The starting design was a 77-residue helical minibinder set against a bacterial 8-oxo-dGTP diphosphatase. All structures and binding outcomes here are predictions, with no experimental affinity data behind them.

Target sequence: MNNPNPTSQTLLVVAALIQQQDRILIQQRPPGSWMEGYWEFPGGKVHAGEDPRKALERELLEELGVRCAVGEIEETIHHVYPEKTVLLLFYWCEILSGEPQGLEGQTLEWAKIDELNKERILPADLPLIHRLIDKGQS

Starting binder sequence: QTLEELAEDMPADVRERILEAARNNSENEQIFIAFLEYYRENGDESDRESVTETVRQLLRRFARRRGADDFLRALRQ

Computed backbone of the complex, before any changes:
């Protein structure tokens, strides 16, 4: 039986929306990882005392090998998984230098926004996906 | 902790905007509570400027959404 009193601390997570033309950058979680095989936007945990925008710059350099300008928040999501609770801040980002590479073993894809529903996407990221698809209708 | 208590750490003008954005909007309230609790538990005074700027970004995002809803509502009148 799993621990009946799991950690209650919410993780602060930042994620990047990087778009080129009609495609957005997504990544697939590698084998052996939590929720392996699911697709997500690039990003990671904010460290204690770290500015969220600097955390995102750090994560994108570490994971993708790119320097990015971090723009405005597009969406915020508070999501409860059985294993942990996350507060997600999604920022529009622009690549200033480098070409994205999966430096931590993840698979990268420049995916058409209207085709994102064909892939297994992390539950926390789905509401944003739907909103991005619907953006031209509101 | 209540959003009012958590927002006491913010500049007065930002505090007023937080409480207004959360009024009758439990989703906004939940986001601000979670964010401000995170930094109260994991940050210190040196984080105040960074936290304030992020809150301003959240307020801008919420304002954009509210403006669009008000516009659509006005068109139906």

The binder's third helix lay across target strand residues L12, T76, H78 and L87 and reached the loop from V46 to D51. Its fourth helix touched the same loop and ran along the target's acidic strand from G71 to T76. Each mutant was made from the best design so far, called the parent.

The first mutant was D47Q+L58V. Binder D47 had rested on target G49, and binder L58 on target I73 and T76. The binder bearing these changes was predicted to engage the target about as tightly as the parent, which stayed in place. Q47 kept the G49 contact, while the shorter V58 only grazed its partners, suggesting that close packing at 58 was dispensable.

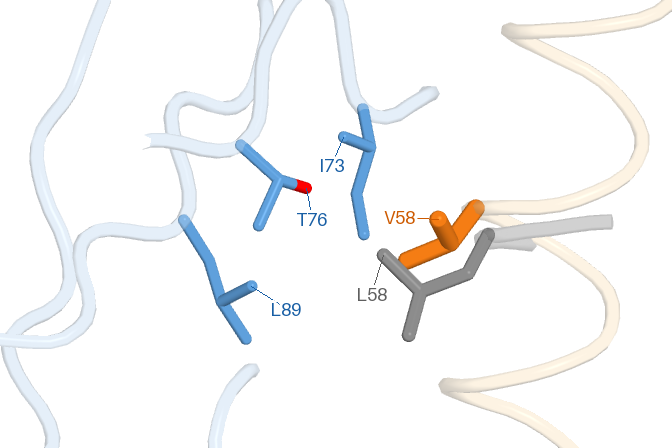
L58V beside target I73, T76 and L89, with the old side chain gray, the new one orange and target residues blue. The close-ups each come from a single predicted structure, whose polar contacts are dashed; a bond that most other predictions lack is treated as absent in the text.

In I31Y+N42F, the original I31 had packed against target T76, H78 and L87, and N42 had met target A48 and shared a backbone hydrogen bond with G49. Predicted binding was greatly weakened relative to the parent. No reliable bound arrangement emerged. Either aromatic ring may have been too bulky for its site.

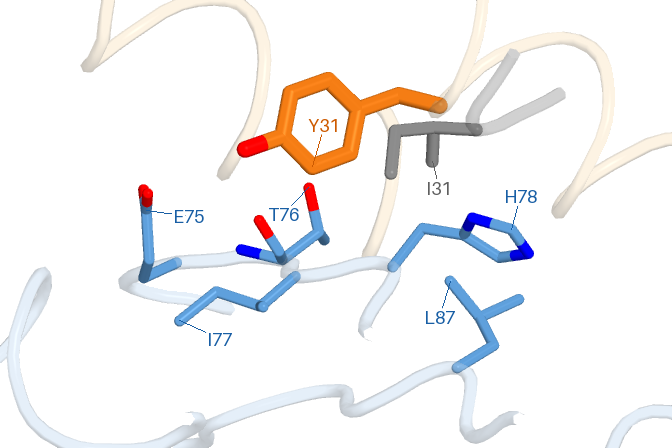
I31Y, overlaid on the parent's pose, near target T76, H78 and L87.

F35R+S50H replaced a phenylalanine lying on target L12 and L87 and a serine hydrogen-bonded to target D51. With this pair included, the binder was expected to underperform the parent by a wide margin. The model could not place it convincingly. Burying a charge between leucines is a plausible cause, though histidine might also have crowded D51.

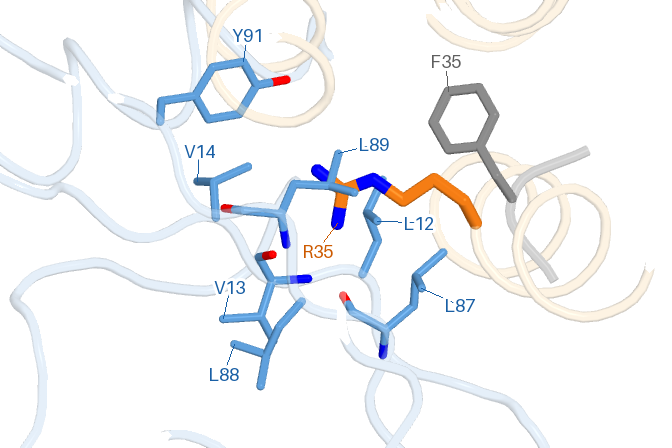
F35R, overlaid on the parent's pose, near target L12, L87 and L89.

Next came Q30K+Q57T+R61E. Q30 had touched target H78, and Q57 had hydrogen-bonded to the target's G71 backbone and packed on I73. R61 had lain along target I73 to E75, bonding to the E74 backbone and forming a salt bridge with E75. This binder was predicted to engage far less tightly than the parent, and its placement was uncertain. E61 would bring a negative charge toward the target's glutamates, although the other changes may have contributed.

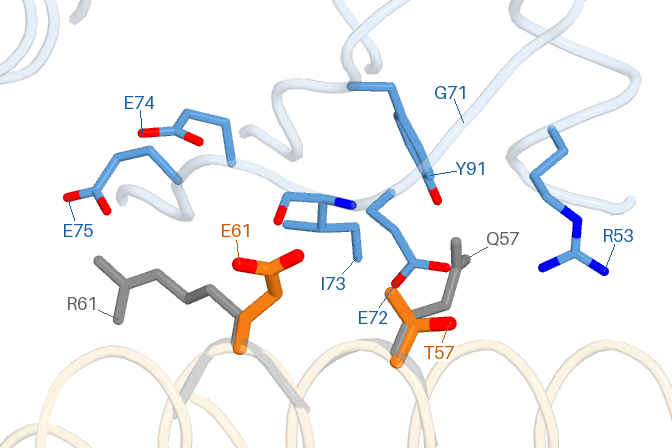
R61E and Q57T, overlaid on the parent's pose, near target G71 through E75.

F62K+R65I altered a phenylalanine that just brushed target T76 and an arginine that paired with target E75 while sitting near the like-charged target R131. The computed result was much weaker binding than the parent's. Neither new residue held a steady contact, and binder I31 lost its packing on target L87. The missing salt bridge could explain this, as could lysine disturbing the binder's own packing.

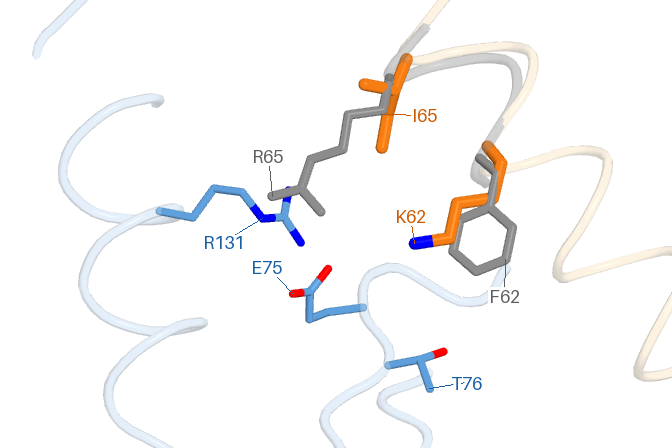
R65I and F62K near target E75, T76 and R131.

In Q30S+Y38F+R64F, Q30 had contacted target H78, Y38 had packed on target L12 and hydrogen-bonded to the V46 backbone, and R64 had bonded to the target's I73 backbone. The mutant was expected to track the parent closely and was not kept. S30 hardly reached H78 and F64 had no steady partner, but F38 packed on target T10, L12 and V46. Both lost hydrogen bonds therefore seemed expendable, perhaps offset by the ring's packing.

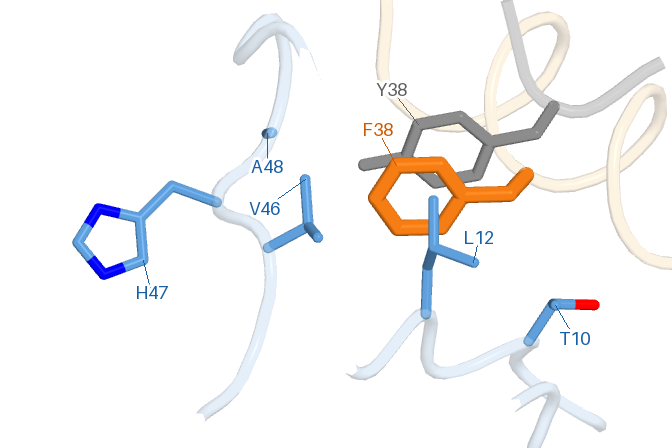
Y38F beside target T10, L12 and V46.

Q30Y+L58M changed the glutamine on target H78 and the leucine on target I73 and T76. The binder bearing them was predicted to hold the target far less tightly than the parent did. No dependable complex was obtained, so contacts could not explain the loss or assign it to either change.

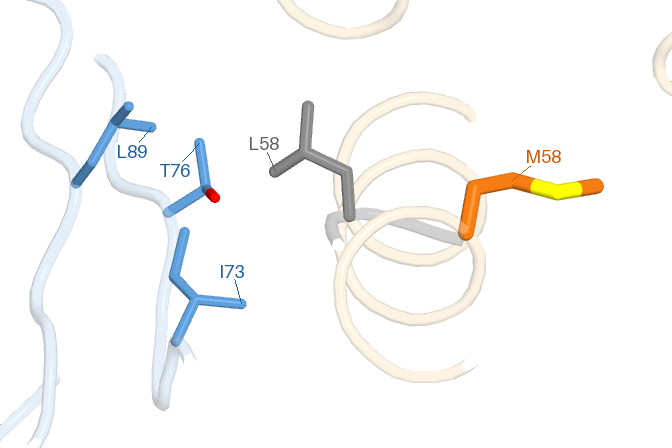
L58M near target I73, T76 and L89.

A34D+T54S involved lightly engaged residues: A34 had skimmed target H78 and L87, and T54 had skimmed target D51, P52, I73, L89 and Y91. Modelled binding fell far below the parent's. D34 gained a hydrogen bond to H78, while S54 drew back from I73, L89 and Y91. The new bond probably could not repay the cost of a carboxylate beside L87, the loss of threonine's methyl group, or both.

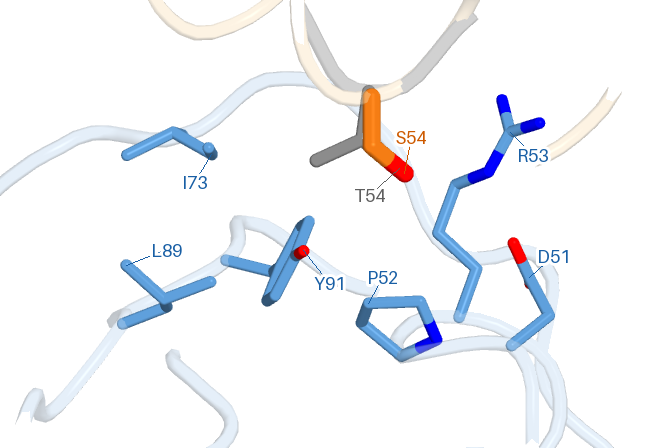
T54S among target D51, P52, R53, I73, L89 and Y91.

A34F+F35H+Y39V reworked the third helix. A34 had sat lightly by target H78 and L87, F35 had covered target L12 and L87, and Y39 had packed on target L12 and P52 and bonded to the E50 backbone. With these included, the binder was expected to fall well short of the parent. It found no clear position, plausibly because the nonpolar face around L12 had been reshaped so extensively.

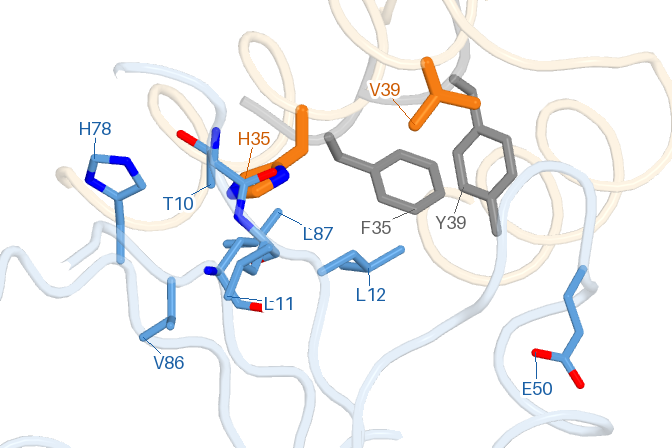
Y39V and F35H, overlaid on the parent's pose, near target L12, E50 and L87.

Y39Q+Q57V removed the tyrosine spanning target L12, E50 and P52 and the glutamine contacting target G71 and I73. This binder was predicted to engage much less tightly than the parent. Its docking was unresolved. Glutamine lacks tyrosine's broad packing surface, and valine is short and poorly suited to helices, so either could have been responsible.

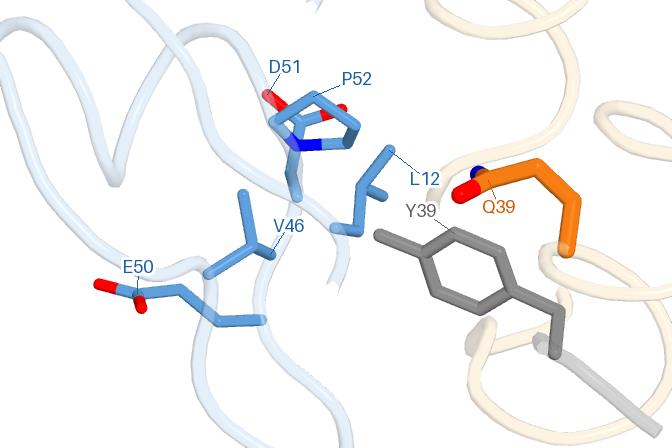
Y39Q near target L12, E50 and P52.

In D47L+L58M, the aspartate had touched only target G49, and the leucine had packed on target I73 and T76. Predicted binding improved, and this mutant became the parent. L47 spread across target G49, E50 and D51, whereas M58 made only glancing contact. Replacing a negative charge beside an acidic loop with a packing side chain was the likelier benefit, though it was not isolated. Tolerance of M58 here also cast suspicion on Q30Y in the earlier pair.

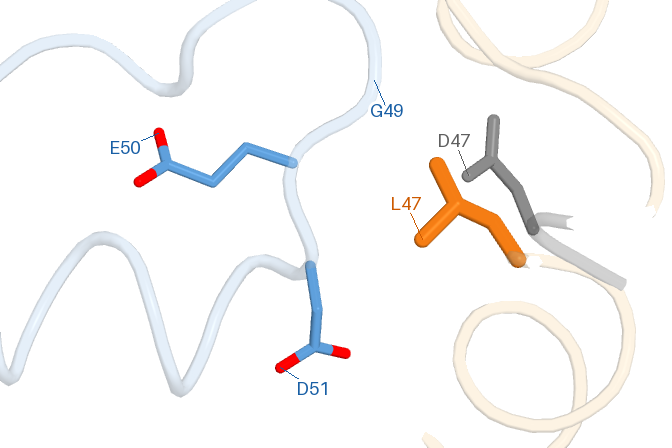
D47L beside target G49, E50 and D51.

I31T+R60M was made on this new parent, where I31 packed on target T76 and L87 and R60 formed a salt bridge with target E72. The mutant was expected to perform about as well as the parent and was set aside. Both replacements only brushed those partners, but binder R64 picked up a salt bridge to E72, which may have compensated.

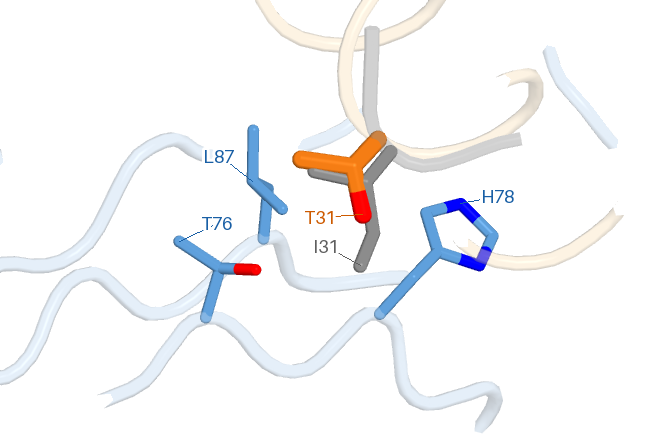
I31T near target T76, H78 and L87.

Then came I31R+I33R+R61A. I31 had lain on target T76 and L87, I33 had lacked a steady contact, and R61 had engaged target E74 and E75 close to target R131. The binder bearing these changes was predicted to engage more tightly than the parent and replaced it. R31 kept the packing and added a hydrogen bond to the T76 backbone, as arginine's long stem and polar tip allow. A61 packed on target I73, binder Q57 regained its bond to target G71, and R33 stayed unengaged. Relief of repulsion from R131 may also have helped, but no change could be credited alone.

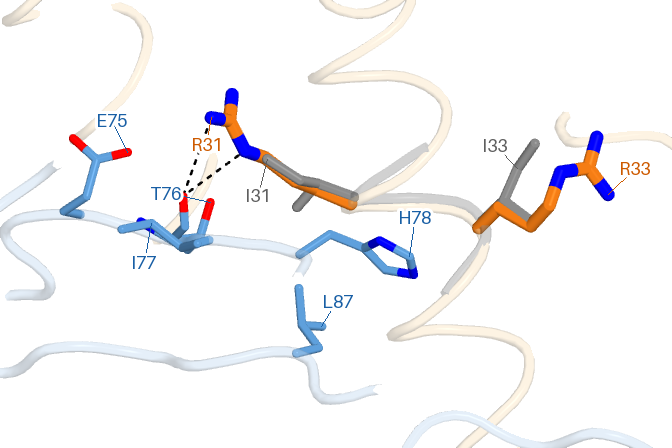
I31R and I33R, with target E75 through H78 and L87.

In E41M+Q57L, E41 had grazed target Q9, and Q57 had hydrogen-bonded to target R53 and the G71 backbone while packing on I73. Computed binding was essentially unchanged, so the parent stayed. M41 had no steady partner, and L57 packed on target E72 and I73. Packing apparently could substitute for the hydrogen bonds, and leucine suits a helix better than the threonine and valine tried there.

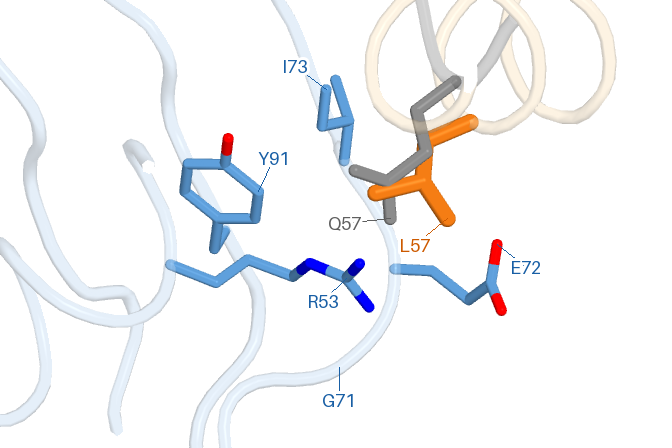
Q57L near target R53, G71, E72 and I73.

A21Y+E37Q+Y38W changed two residues without steady target contacts, along with the tyrosine on target L12 and V46. With these included, the binder was expected to keep pace with the parent, which was retained. Y21 and Q37 remained unengaged. W38 packed on L12 and V46, but binder Y39 lost its contacts with target L12, E50 and P52, so the larger ring may have traded one set of interactions for another.

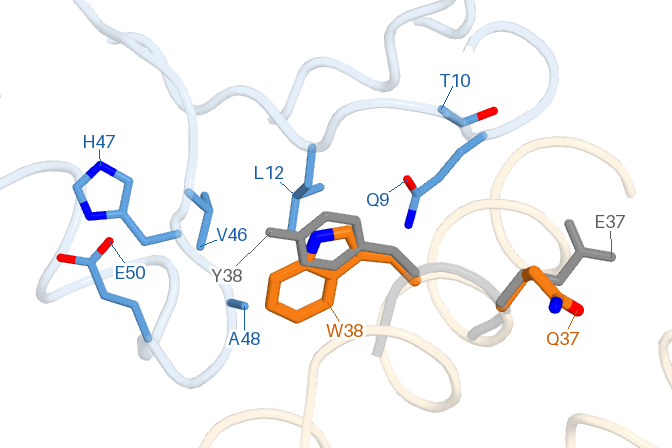
Y38W and E37Q near target T10, L12 and V46.

A21Y+A34I+Y38W again changed the unengaged A21 and the tyrosine on target L12 and V46, together with A34, which in this parent packed on target T10 and L87. This binder was predicted to engage about as tightly as the parent and was not adopted. I34 added target H78, while W38 reached target H47 and bonded to the T10 backbone. Why these extra contacts brought no gain was unclear.

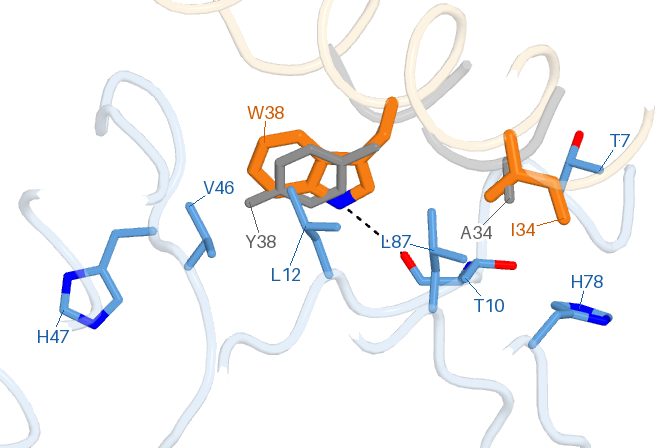
Y38W and A34I near target T10, L12, H47, H78 and L87.

A34I+Y38W altered the alanine on target T10 and L87 and the tyrosine on target L12 and V46, leaving A21 alone. Predicted binding was again level with the parent's, and the parent stood. The new side chains packed much as before, though W38 lacked the T10 bond and binder F35 shifted from target L87 to L89. Comparison with the previous mutant indicated that A21Y mattered little.

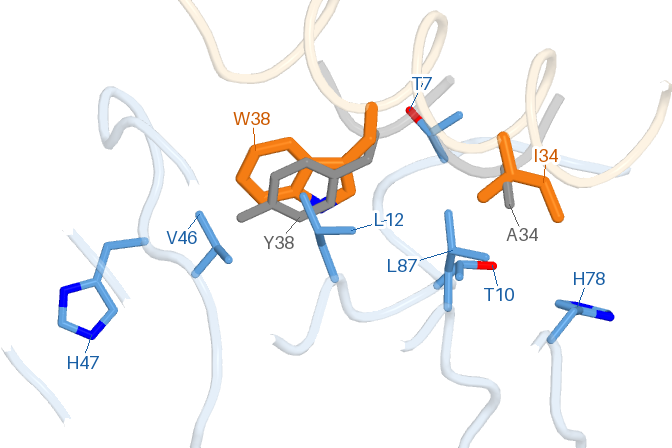
Y38W and A34I with target T10, L12, V46, H78 and L87.

In F35E+E41F+R65N, F35 had covered target L12 and L87, E41 had brushed target Q9, and R65 had paired with target E75. The mutant was expected to trail the parent by a long way. E35 scarcely touched the leucines, and binder L47 lost part of its loop packing. F41 met Q9, and N65 bonded to the target's E74 backbone and touched R131. These gains probably could not offset a charge on the nonpolar patch and a lost salt bridge.

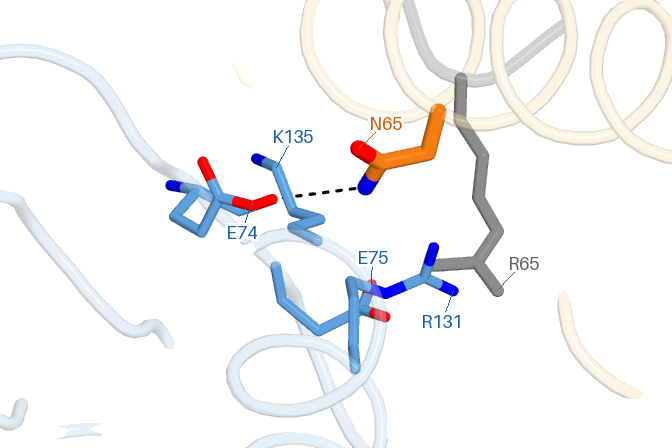
R65N near target E74, E75 and R131.

L47F+S50R+R65Q replaced the leucine on target G49 to D51, the serine bonded to target D51 and the arginine paired with target E75. The binder bearing them was predicted to engage far less tightly than the parent. F47 made no steady contact, R50 bonded to the G49 backbone and merely packed on D51, and Q65 hardly reached E75. Bulkier residues may have fitted the loop poorly, and the salt bridge was again gone.

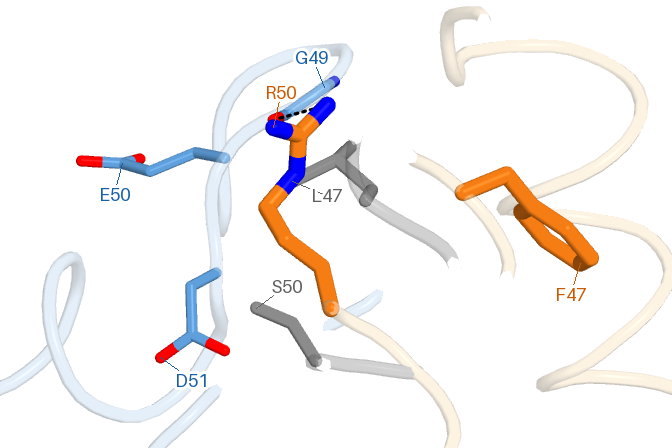
L47F and S50R beside target G49, E50 and D51.

The best design overall carried D47L+L58M and I31R+I33R+R61A. It had a confidently modelled interface and was predicted to bind far better than the start.

Final binder sequence: QTLEELAEDMPADVRERILEAARNNSENEQRFRAFLEYYRENGDESLRESVTETVRQMLRAFARRRGADDFLRALRQ

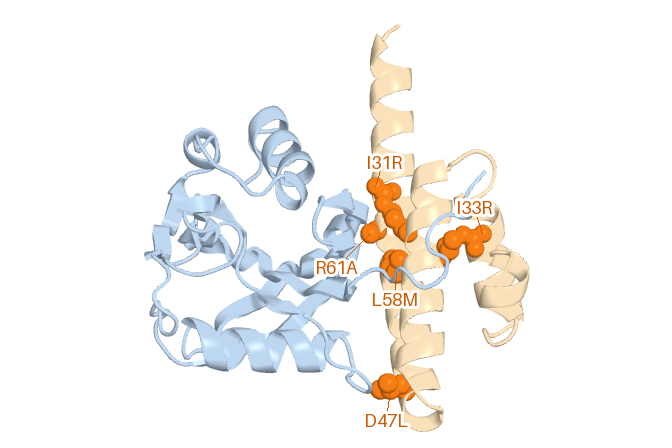
The final complex, with the target pale blue, the binder pale orange and side chains that differ from the start as orange spheres.

For this target, the predictions favored aromatic binder residues at 35, 38 and 39 over the patch around target L12 and L87. Position 38 accepted phenylalanine, tyrosine or tryptophan, whereas every mutant replacing F35 or Y39 fared much worse. Nearby, the favored design used arginine at 31 to combine packing with a bond to the target's T76 backbone, and alanine or isoleucine suited 34. Against the target's loop, the preferred set was N42, leucine at 47 and a small hydrogen-bonding serine at 50. Along the acidic strand, glutamine or leucine served at 57 and alanine sufficed at 61, while every mutant losing R65, the partner of target E75, dropped sharply.

The predictions argued against charged or polar residues at 35, acids at 34 or 61, aromatic rings at 30, 31, 34, 42 or 47, bulk at 50, and threonine or valine at 57. Because these changes always came with others, each preference remains an inference.